# Substitutions in a minibinder against (S)-2-haloacid dehalogenase

The starting design is a helical minibinder of 79 residues, modelled against (S)-2-haloacid dehalogenase from the Rhizobium/Agrobacterium group.

Target: MPSNCQEEIEVNQNFKAFVFDAYGTLYDVQSVEATVEAAFPGKGSLITSVWRMKQLEYSWLVTLMERYEDFWSLTLRSLNYTLRSLGLSADSQLLQDVAAAYLDLKPYDDARSCLERLQPRRRAILSNGSRSMLSSLTANSGLHQLLDNILSVDVARVFKPAPQAYRLVDEELGVARDQVVFVSSNGFDICGAKSFGFTVVRVARFGGENIKEQMARSEMGGRILYHLMRGSAEALDYPADFTVRSLSEIPDLFSNQERKG

Starting design: SEREKRRKKIQIYLFRVLIKAAIKEAEKRGLSYAQINKIVYRIIDKVQAYLDKLDREGKVPTKEEKQAFIDKVLEEVFA

Folding the sequences together gives this model.
Amino acid sequence: MPSNCQEEIEVNQNFKAFVFDAYGTLYDVQSVEATVEAAFPGKGSLITSVWRMKQLEYSWLVTLMERYEDFWSLTLRSLNYTLRSLGLSADSQLLQDVAAAYLDLKPYDDARSCLERLQPRRRAILSNGSRSMLSSLTANSGLHQLLDNILSVDVARVFKPAPQAYRLVDEELGVARDQVVFVSSNGFDICGAKSFGFTVVRVARFGGENIKEQMARSEMGGRILYHLMRGSAEALDYPADFTVRSLSEIPDLFSNQERKG
Amino acid sequence: SEREKRRKKIQIYLFRVLIKAAIKEAEKRGLSYAQINKIVYRIIDKVQAYLDKLDREGKVPTKEEKQAFIDKVLEEVFA
Repeated sequence: MPSNCQEEIEVNQNFKAFVFDAYGTLYDVQSVEATVEAAFPGKGSLITSVWRMKQLEYSWLVTLMERYEDFWSLTLRSLNYTLRSLGLSADSQLLQDVAAAYLDLKPYDDARSCLERLQPRRRAILSNGSRSMLSSLTANSGLHQLLDNILSVDVARVFKPAPQAYRLVDEELGVARDQVVFVSSNGFDICGAKSFGFTVVRVARFGGENIKEQMARSEMGGRILYHLMRGSAEALDYPADFTVRSLSEIPDLFSNQERKG
Repeated sequence: SEREKRRKKIQIYLFRVLIKAAIKEAEKRGLSYAQINKIVYRIIDKVQAYLDKLDREGKVPTKEEKQAFIDKVLEEVFA
């Protein structure tokens, strides 16, 4: 007869909003690889991975420098950097065409079902993406119909994991940070959200067995390097409260029932 | 299908142009996040209806027809 457990369970189940990261969490960033491969045969995986790593690095740099540029600008800059570092070039039109793949990323198979099953709970995106990028992306995938709010860090003019980015959730949704479940696959974002005070669910999108097996048998590729850099939890002492392998597990974790069998 | 791929390509183009222009204009007018979101949703609905009509009629729009549609939608959502 767990009377004390009931009180703790009830307090822990008073969440009012589920806030999702977009890139790598709801949407598969690696889905741009086909576009990149078509433009640069034989280099799709490497370019895609280095591009994403530089895109994130630039977001941190401009935040630290206090010289904000929106994520679309950084998406273009990081692509250009990646190409030039590999001895490749692209004119402005090709850069724009390749970068436009970020406007039509494939959602992960579990994204729609998770969002549908969380109804009538509040569901939002908080993302580094610009307002325009996120609006186009969610419209192209149809997920905009399943999201109550789409929050871009453009409003805060800093990038994750700066606390001002997460403060947008409090400010725009009017919910206390201890009433938020934040969902992300990105280690830096998990640390940022946890240190800010959200309850955090990590979505483990990468398989650890694949990385070890591939390293044992083959040369390091862009995809393997990306998994090493971004696929594991960060060792900064801000662990997620829960880890799932699929978004489809999330509705069950936060069921309205106090005890889930 | 090749028709579904063509429709998707037109959709991506129209969303990119319309949404970017609308957000830029809405920000210039000082509209709130909620107001901007409503405008974006109206654009999405109008684009989908346009694409549905093109599919029903079996038409591929010319560059001029796409531009006319863009101009019309921007006028309507800020009226």

Two binder helices form the interface. Along helix 1, K8, I12 and R16 meet the target around L103 and D104, while Q11, F15, I19, I23 and E27 follow the target helix that spans R131 to N140. From helix 2, Y33 reaches the target strand at I150 and L151, and Y41 and I44 flank the target's H144.

All structures and outcomes here are computed, and no statement about binding has been tested by experiment. Each mutant is built from and compared with the incumbent, the best design so far.

## N37K

The binder's N37, in helix 2, makes no lasting contact with the target. With lysine there, the modelled interface deteriorates sharply. The mutant has no reliable pose, so contacts cannot explain the loss.

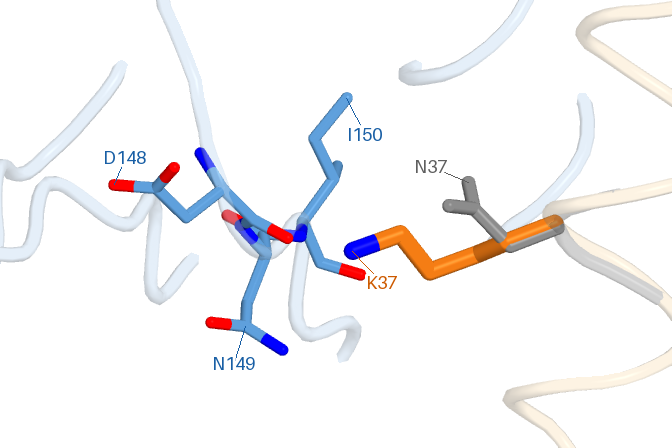
N37K laid onto the earlier design's pose near target D148, N149 and I150, with the old side chain gray, the new one orange and target residues blue. Here and below, any dashes link polar atoms that lie close in one sampled model; only those that persist from model to model count as bonds in the text.

## Q11T

In helix 1, Q11 hydrogen-bonds to the target's N140. Threonine is predicted to impair binding severely, and the binder's placement becomes uncertain. The shorter side chain may be unable to reach N140.

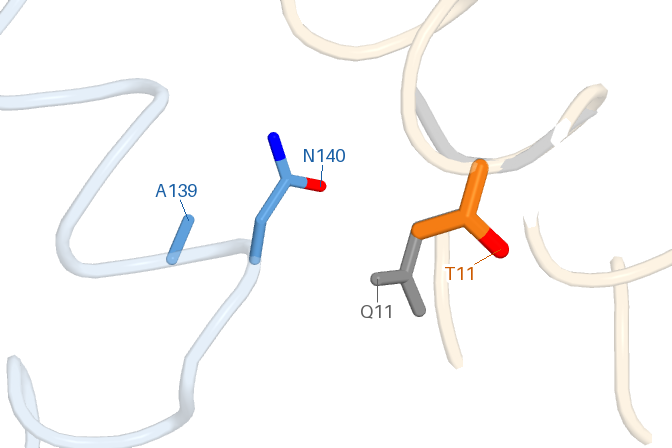
Q11T laid onto the earlier design's pose, with target A139 and N140.

## K20R and I44V

K20, in helix 1, only grazes the target's S132, while I44 in helix 2 rests against target A139 and H144. The pair is computed to be unfavorable. R20 merely brushes target W72 and S132, and V44 keeps H144 but loses A139. Thinner nonpolar packing is a plausible cause, though neither substitution is tested alone.

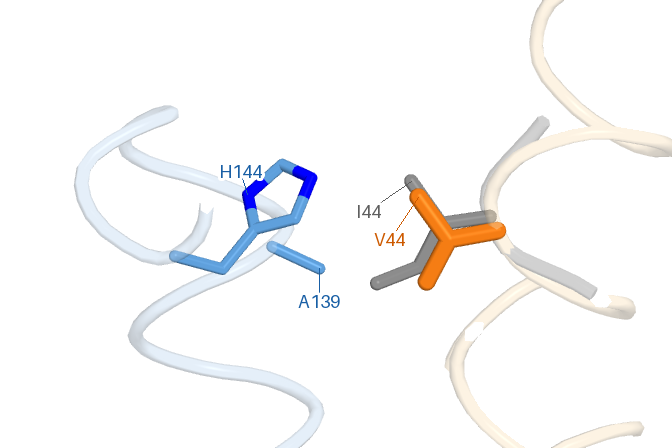
I44V beside target A139 and H144.

## Q11F

Phenylalanine replaces the glutamine that hydrogen-bonds to the target's N140. The modelled interface deteriorates greatly, and no trustworthy pose emerges. Since a small polar residue and a large aromatic one both fare badly, the site probably needs glutamine's combination of reach and hydrogen bonding.

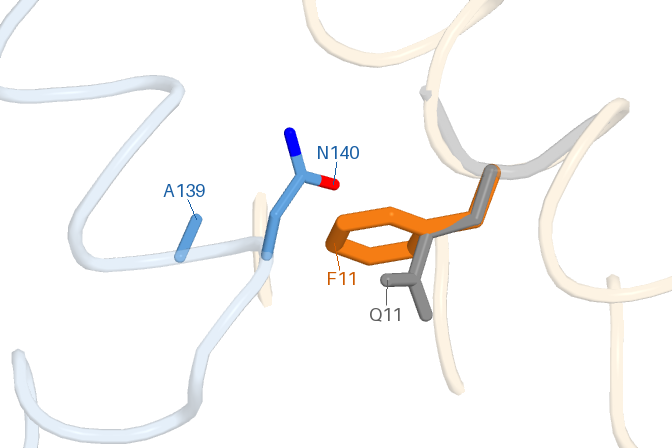
Q11F laid onto the earlier design's pose, with target A139 and N140.

## F15H and I23L

In helix 1, F15 lies against target A139 and N140, and I23 against target R131 and S132. Together the substitutions are predicted to impair binding. H15 retains A139 and hydrogen-bonds to N140, L23 keeps the same neighbors, and the binder's E27 loses its salt bridge to target R131. A more polar ring may suit the alanine less well, but the altered branching at position 23 could also be responsible.

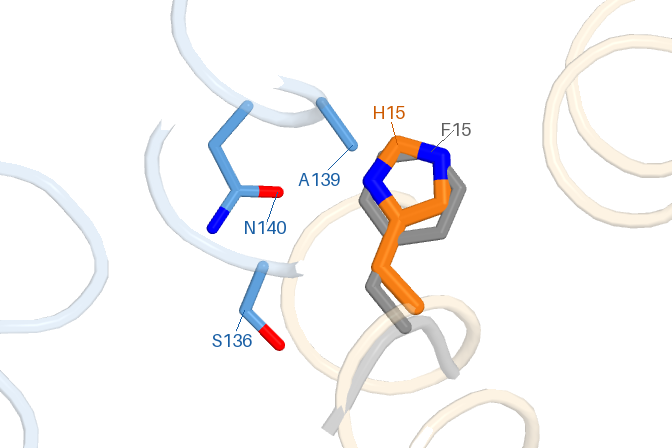
F15H with target S136, A139 and N140.

## I19F

I19, in helix 1, touches only the target's S135. With phenylalanine, the modelled interface improves greatly, and this mutant becomes the incumbent.

The ring spreads across target S132, S135, S136 and A139. These small side chains probably leave a shallow surface that a broad ring covers better than isoleucine can. Elsewhere, the binder's V40 gains contact with target S135, and its F15 loses touch with target N140.

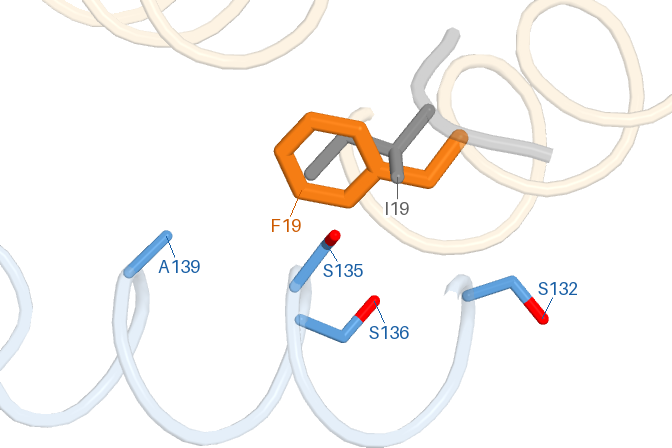
I19F with target S132, S135, S136 and A139.

## I12Q and Y41F

I12 in helix 1 leans on the target's D104, and Y41 in helix 2 lies against target H144 and hydrogen-bonds to its backbone. This combination is computed to be unfavorable. Q12 adds a hydrogen bond to D104, but F41, lacking the hydroxyl, keeps only its packing. The binder's K8 also loses its bond to the backbone of target N140. The lost bonds may contribute, but the contacts single out neither substitution.

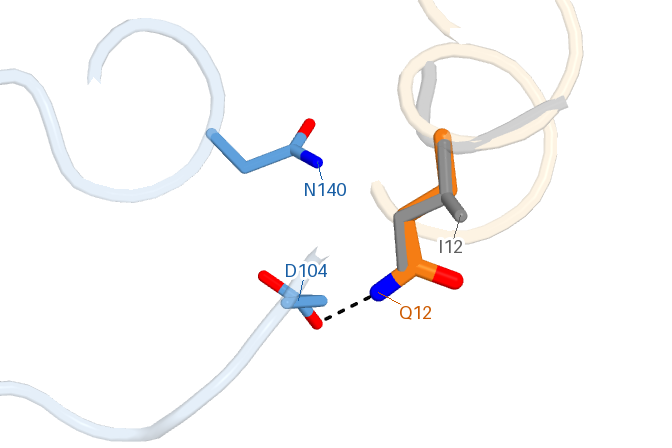
I12Q with target D104 and N140.

## I12R and F19Y

I12 contacts the target's D104, and F19 covers target S132, S135, S136 and A139. Predicted binding is about the same with arginine and tyrosine, so the incumbent stays.

The pose shifts: R12 meets target W72 and L103, while Y19 lies along target R131, S132 and S135, hydrogen-bonding to the last. The binder's Q11 and F15 find new neighbors, and its K8 and R16 lose hydrogen bonds. Gains and losses appear to cancel, with an aromatic ring still at position 19.

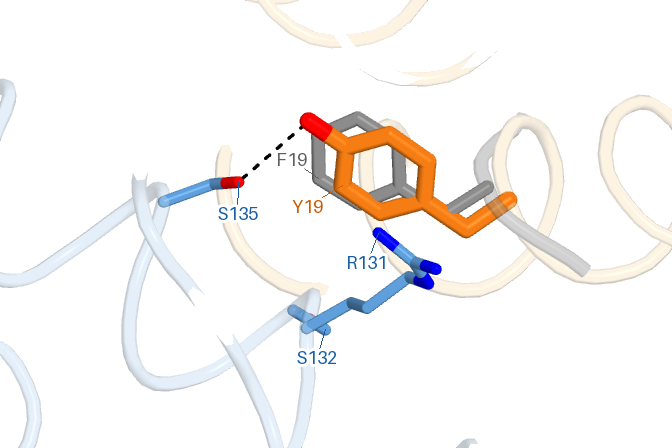
F19Y with target R131, S132 and S135, the old binder laid onto the new pose.

## I23S and I36R

I23 rests against the target's R131 and S132, and I36 in helix 2 just skims R131. The modelled interface deteriorates with this pair. S23 hardly reaches R131, R36 brings a positive charge up against it, and the binder's V40 loses contact with target S135. Both reduced packing and charge repulsion are plausible causes.

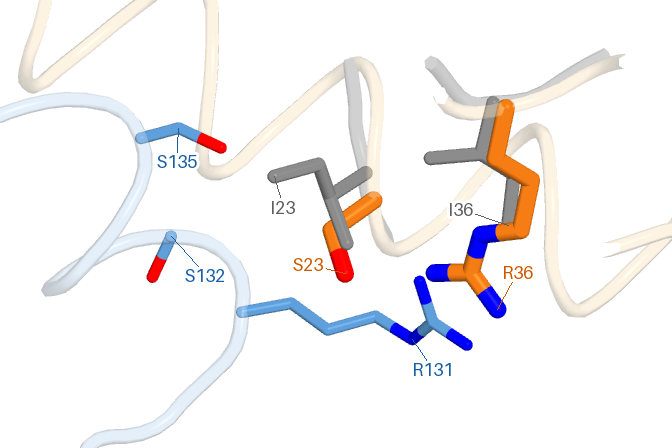
I23S and I36R with target R131, S132 and S135.

## Y33D and V40D

In helix 2, Y33 contacts target R131 and L151 and hydrogen-bonds to the backbone of target I150, while V40 touches target S135. The two aspartates are predicted to improve binding, and both join F19 in the new incumbent.

D33 hydrogen-bonds to target N149. D40 forms a salt bridge with target R131 and a hydrogen bond with S135, and the binder's N37 now bonds to R131 too. Acidic and polar partners likely suit this arginine, although the gain belongs to the pair.

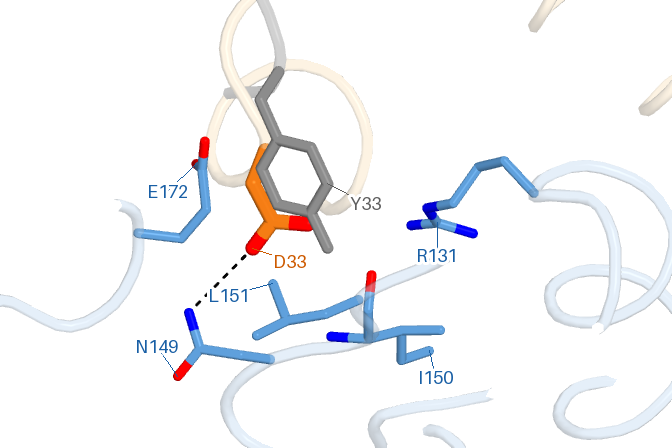
Y33D with target R131, N149, I150, L151 and E172.

## N37K

In this incumbent, N37 hydrogen-bonds to the target's R131. Lysine leaves the modelled interface essentially unchanged and is not retained. K37 bonds instead to the backbone of target L147 and D148, while the binder's D33 loses target N149. The contrast with the starting design shows that context matters; perhaps the new aspartates offset the added positive charge.

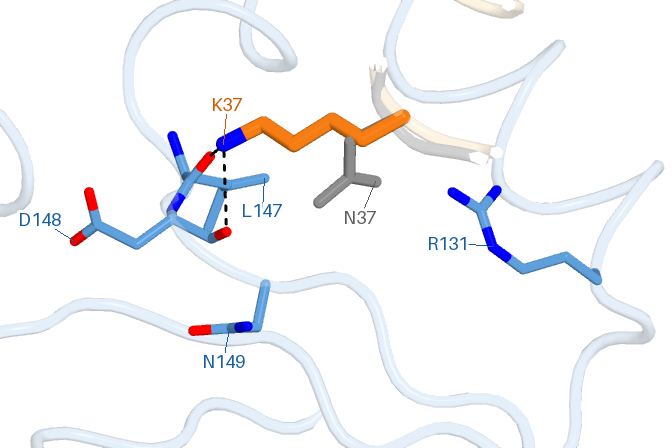
N37K with target R131, L147, D148 and N149.

## K20E

K20 has only a glancing contact with the target's S132. Reversing its charge is computed to be neutral. E20 remains just as peripheral, which probably explains the tolerance. The binder's D40 gains a hydrogen bond to target H144 as Y41 loses its own, suggesting that the tyrosine's bond is replaceable.

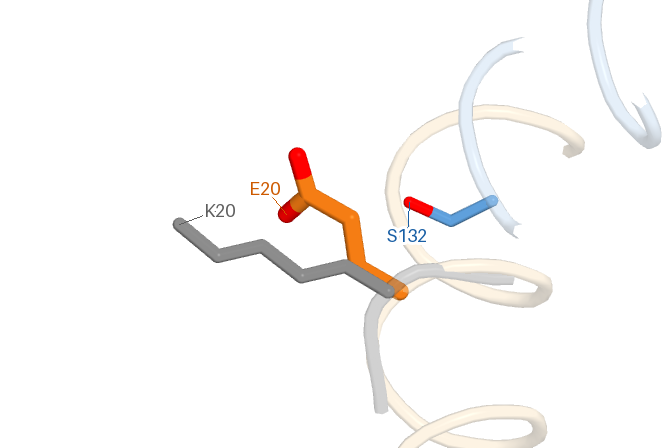
K20E beside target S132.

## D40E

D40 forms a salt bridge with target R131 and a hydrogen bond with target S135. Glutamate makes little difference to predicted binding, and aspartate stays. E40 preserves both interactions and reaches target H144, which the binder's Y41 lets go. The binder's D33 gains a salt bridge to R131. Either acid seems able to serve at position 40.

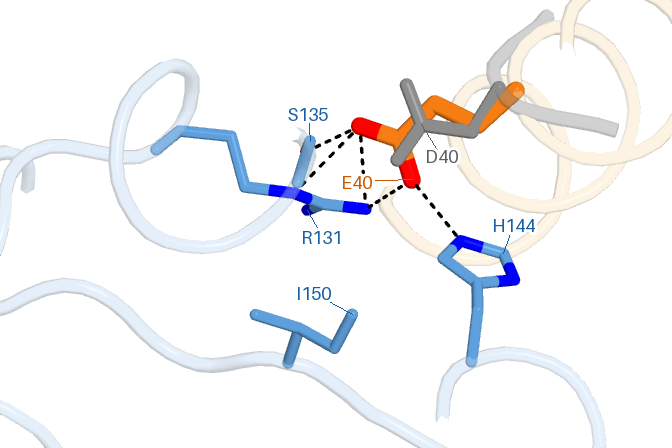
D40E with target R131, S135, H144 and I150.

## F19N

F19 spans the target's S132, S135, S136 and A139. Asparagine is predicted to impair binding. In a shifted pose, N19 touches target R131 and hydrogen-bonds to S135. The binder's K9 and Q11 gain hydrogen bonds, but I12, F15 and R16 lose packing. Tyrosine made the S135 bond too and kept a ring, so aromatic coverage appears to matter more than that bond.

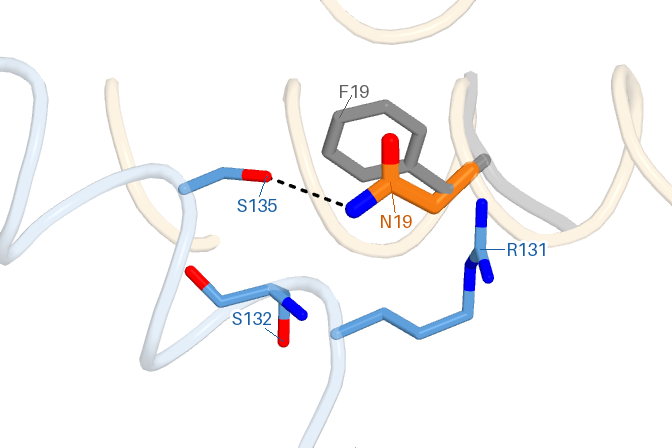
F19N with target R131, S132 and S135, the old binder laid onto the new pose.

## I12L

I12 sits against the target's D104. The modelled interface holds steady with leucine, leaving the incumbent in place. L12 makes the same contact, so branching seems unimportant here.

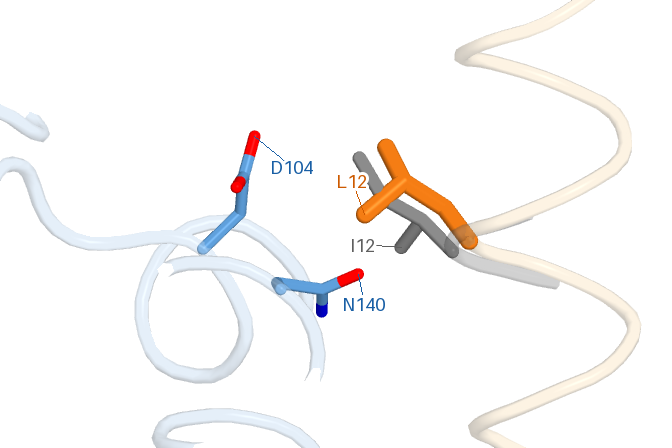
I12L with target D104 and N140.

## I12R and N37K

I12 borders target D104, and N37 hydrogen-bonds to target R131. The pair is computed to be neither favorable nor unfavorable. R12 adds a salt bridge to D104, while K37 bonds to the backbone of target L147 and touches D148. The new salt bridge may be too exposed to solvent to add much.

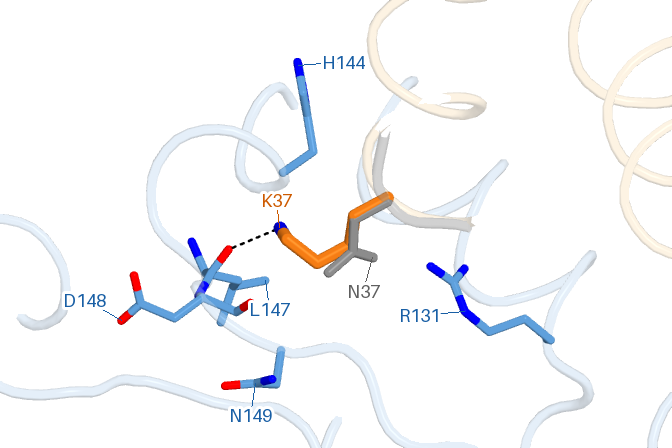
N37K with target R131, H144, L147, D148 and N149.

## Q11L and D40I

Q11 hydrogen-bonds to target N140, and D40 engages target R131 and S135. With both made nonpolar, the modelled interface deteriorates markedly.

L11 and I40 still touch N140 and S135, respectively, but their polar interactions are gone. The binder's N37 loses R131, and F19 loses target S132. Its D33 trades target N149 for a salt bridge to R131, close to the like charge of target E172. The other position 11 mutants suggest that losing glutamine could be enough, so the share due to D40I is unknown.

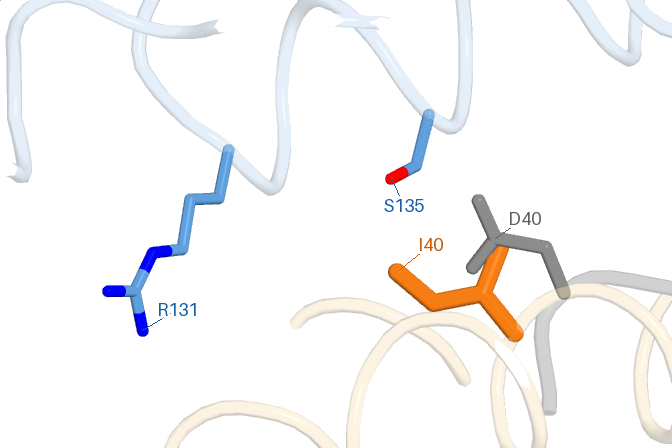
D40I with target R131 and S135.

## I12R and K46L

I12 contacts the target's D104, whereas K46 in helix 2 has no persistent target partner. Predicted binding scarcely moves, and neither substitution is kept. R12 again forms a salt bridge with D104, and L46 stays off the interface. The binder's D33 and I36 gain contact with target R131, and D40 replaces Y41 in bonding to target H144. Position 12 appears permissive.

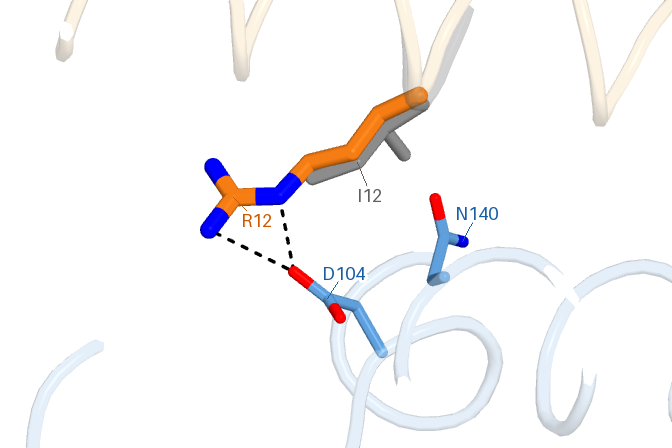
I12R with target D104 and N140.

## The final design

The best design overall carries I19F, Y33D and V40D. Its modelled interface is confidently predicted and greatly improved over the start.

Final design: SEREKRRKKIQIYLFRVLFKAAIKEAEKRGLSDAQINKIDYRIIDKVQAYLDKLDREGKVPTKEEKQAFIDKVLEEVFA

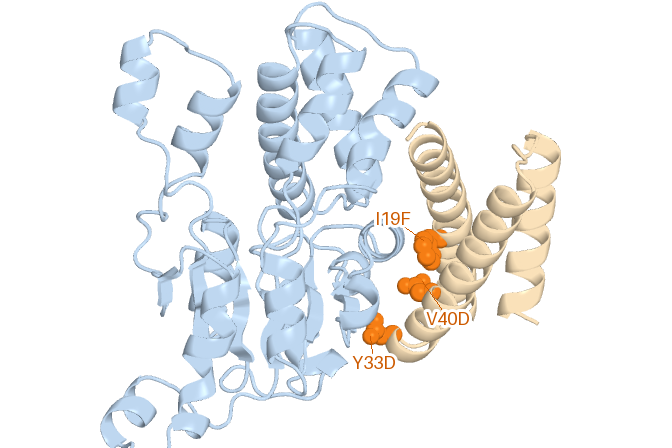
The final complex, with the target pale blue, the binder pale orange and side chains that differ from the start as orange spheres.

## What this target wants

The predictions favor an aromatic ring at binder position 19, over the small residues of the target helix from S132 to A139, and glutamine at position 11, bonding to target N140. They also favor acidic residues near target R131: aspartate at binder position 33, together with aspartate or glutamate at 40.

The binder's F15, I23, Y41 and I44 supply the surrounding packing and seem worth keeping, although that evidence comes from paired substitutions. Its K8 and R16 hold the far end, at target D104 and L103. Binder positions 12, 20 and 46 show more latitude, and position 37 accepts lysine in designs that already carry F19 and both aspartates.

The predictions argue most clearly against replacing the binder's Q11 or putting a small polar residue at position 19. More tentatively, they disfavor shrinking its nonpolar interface residues or placing an arginine against the target's R131. Added hydrogen bonds and salt bridges do not by themselves ensure better predicted binding.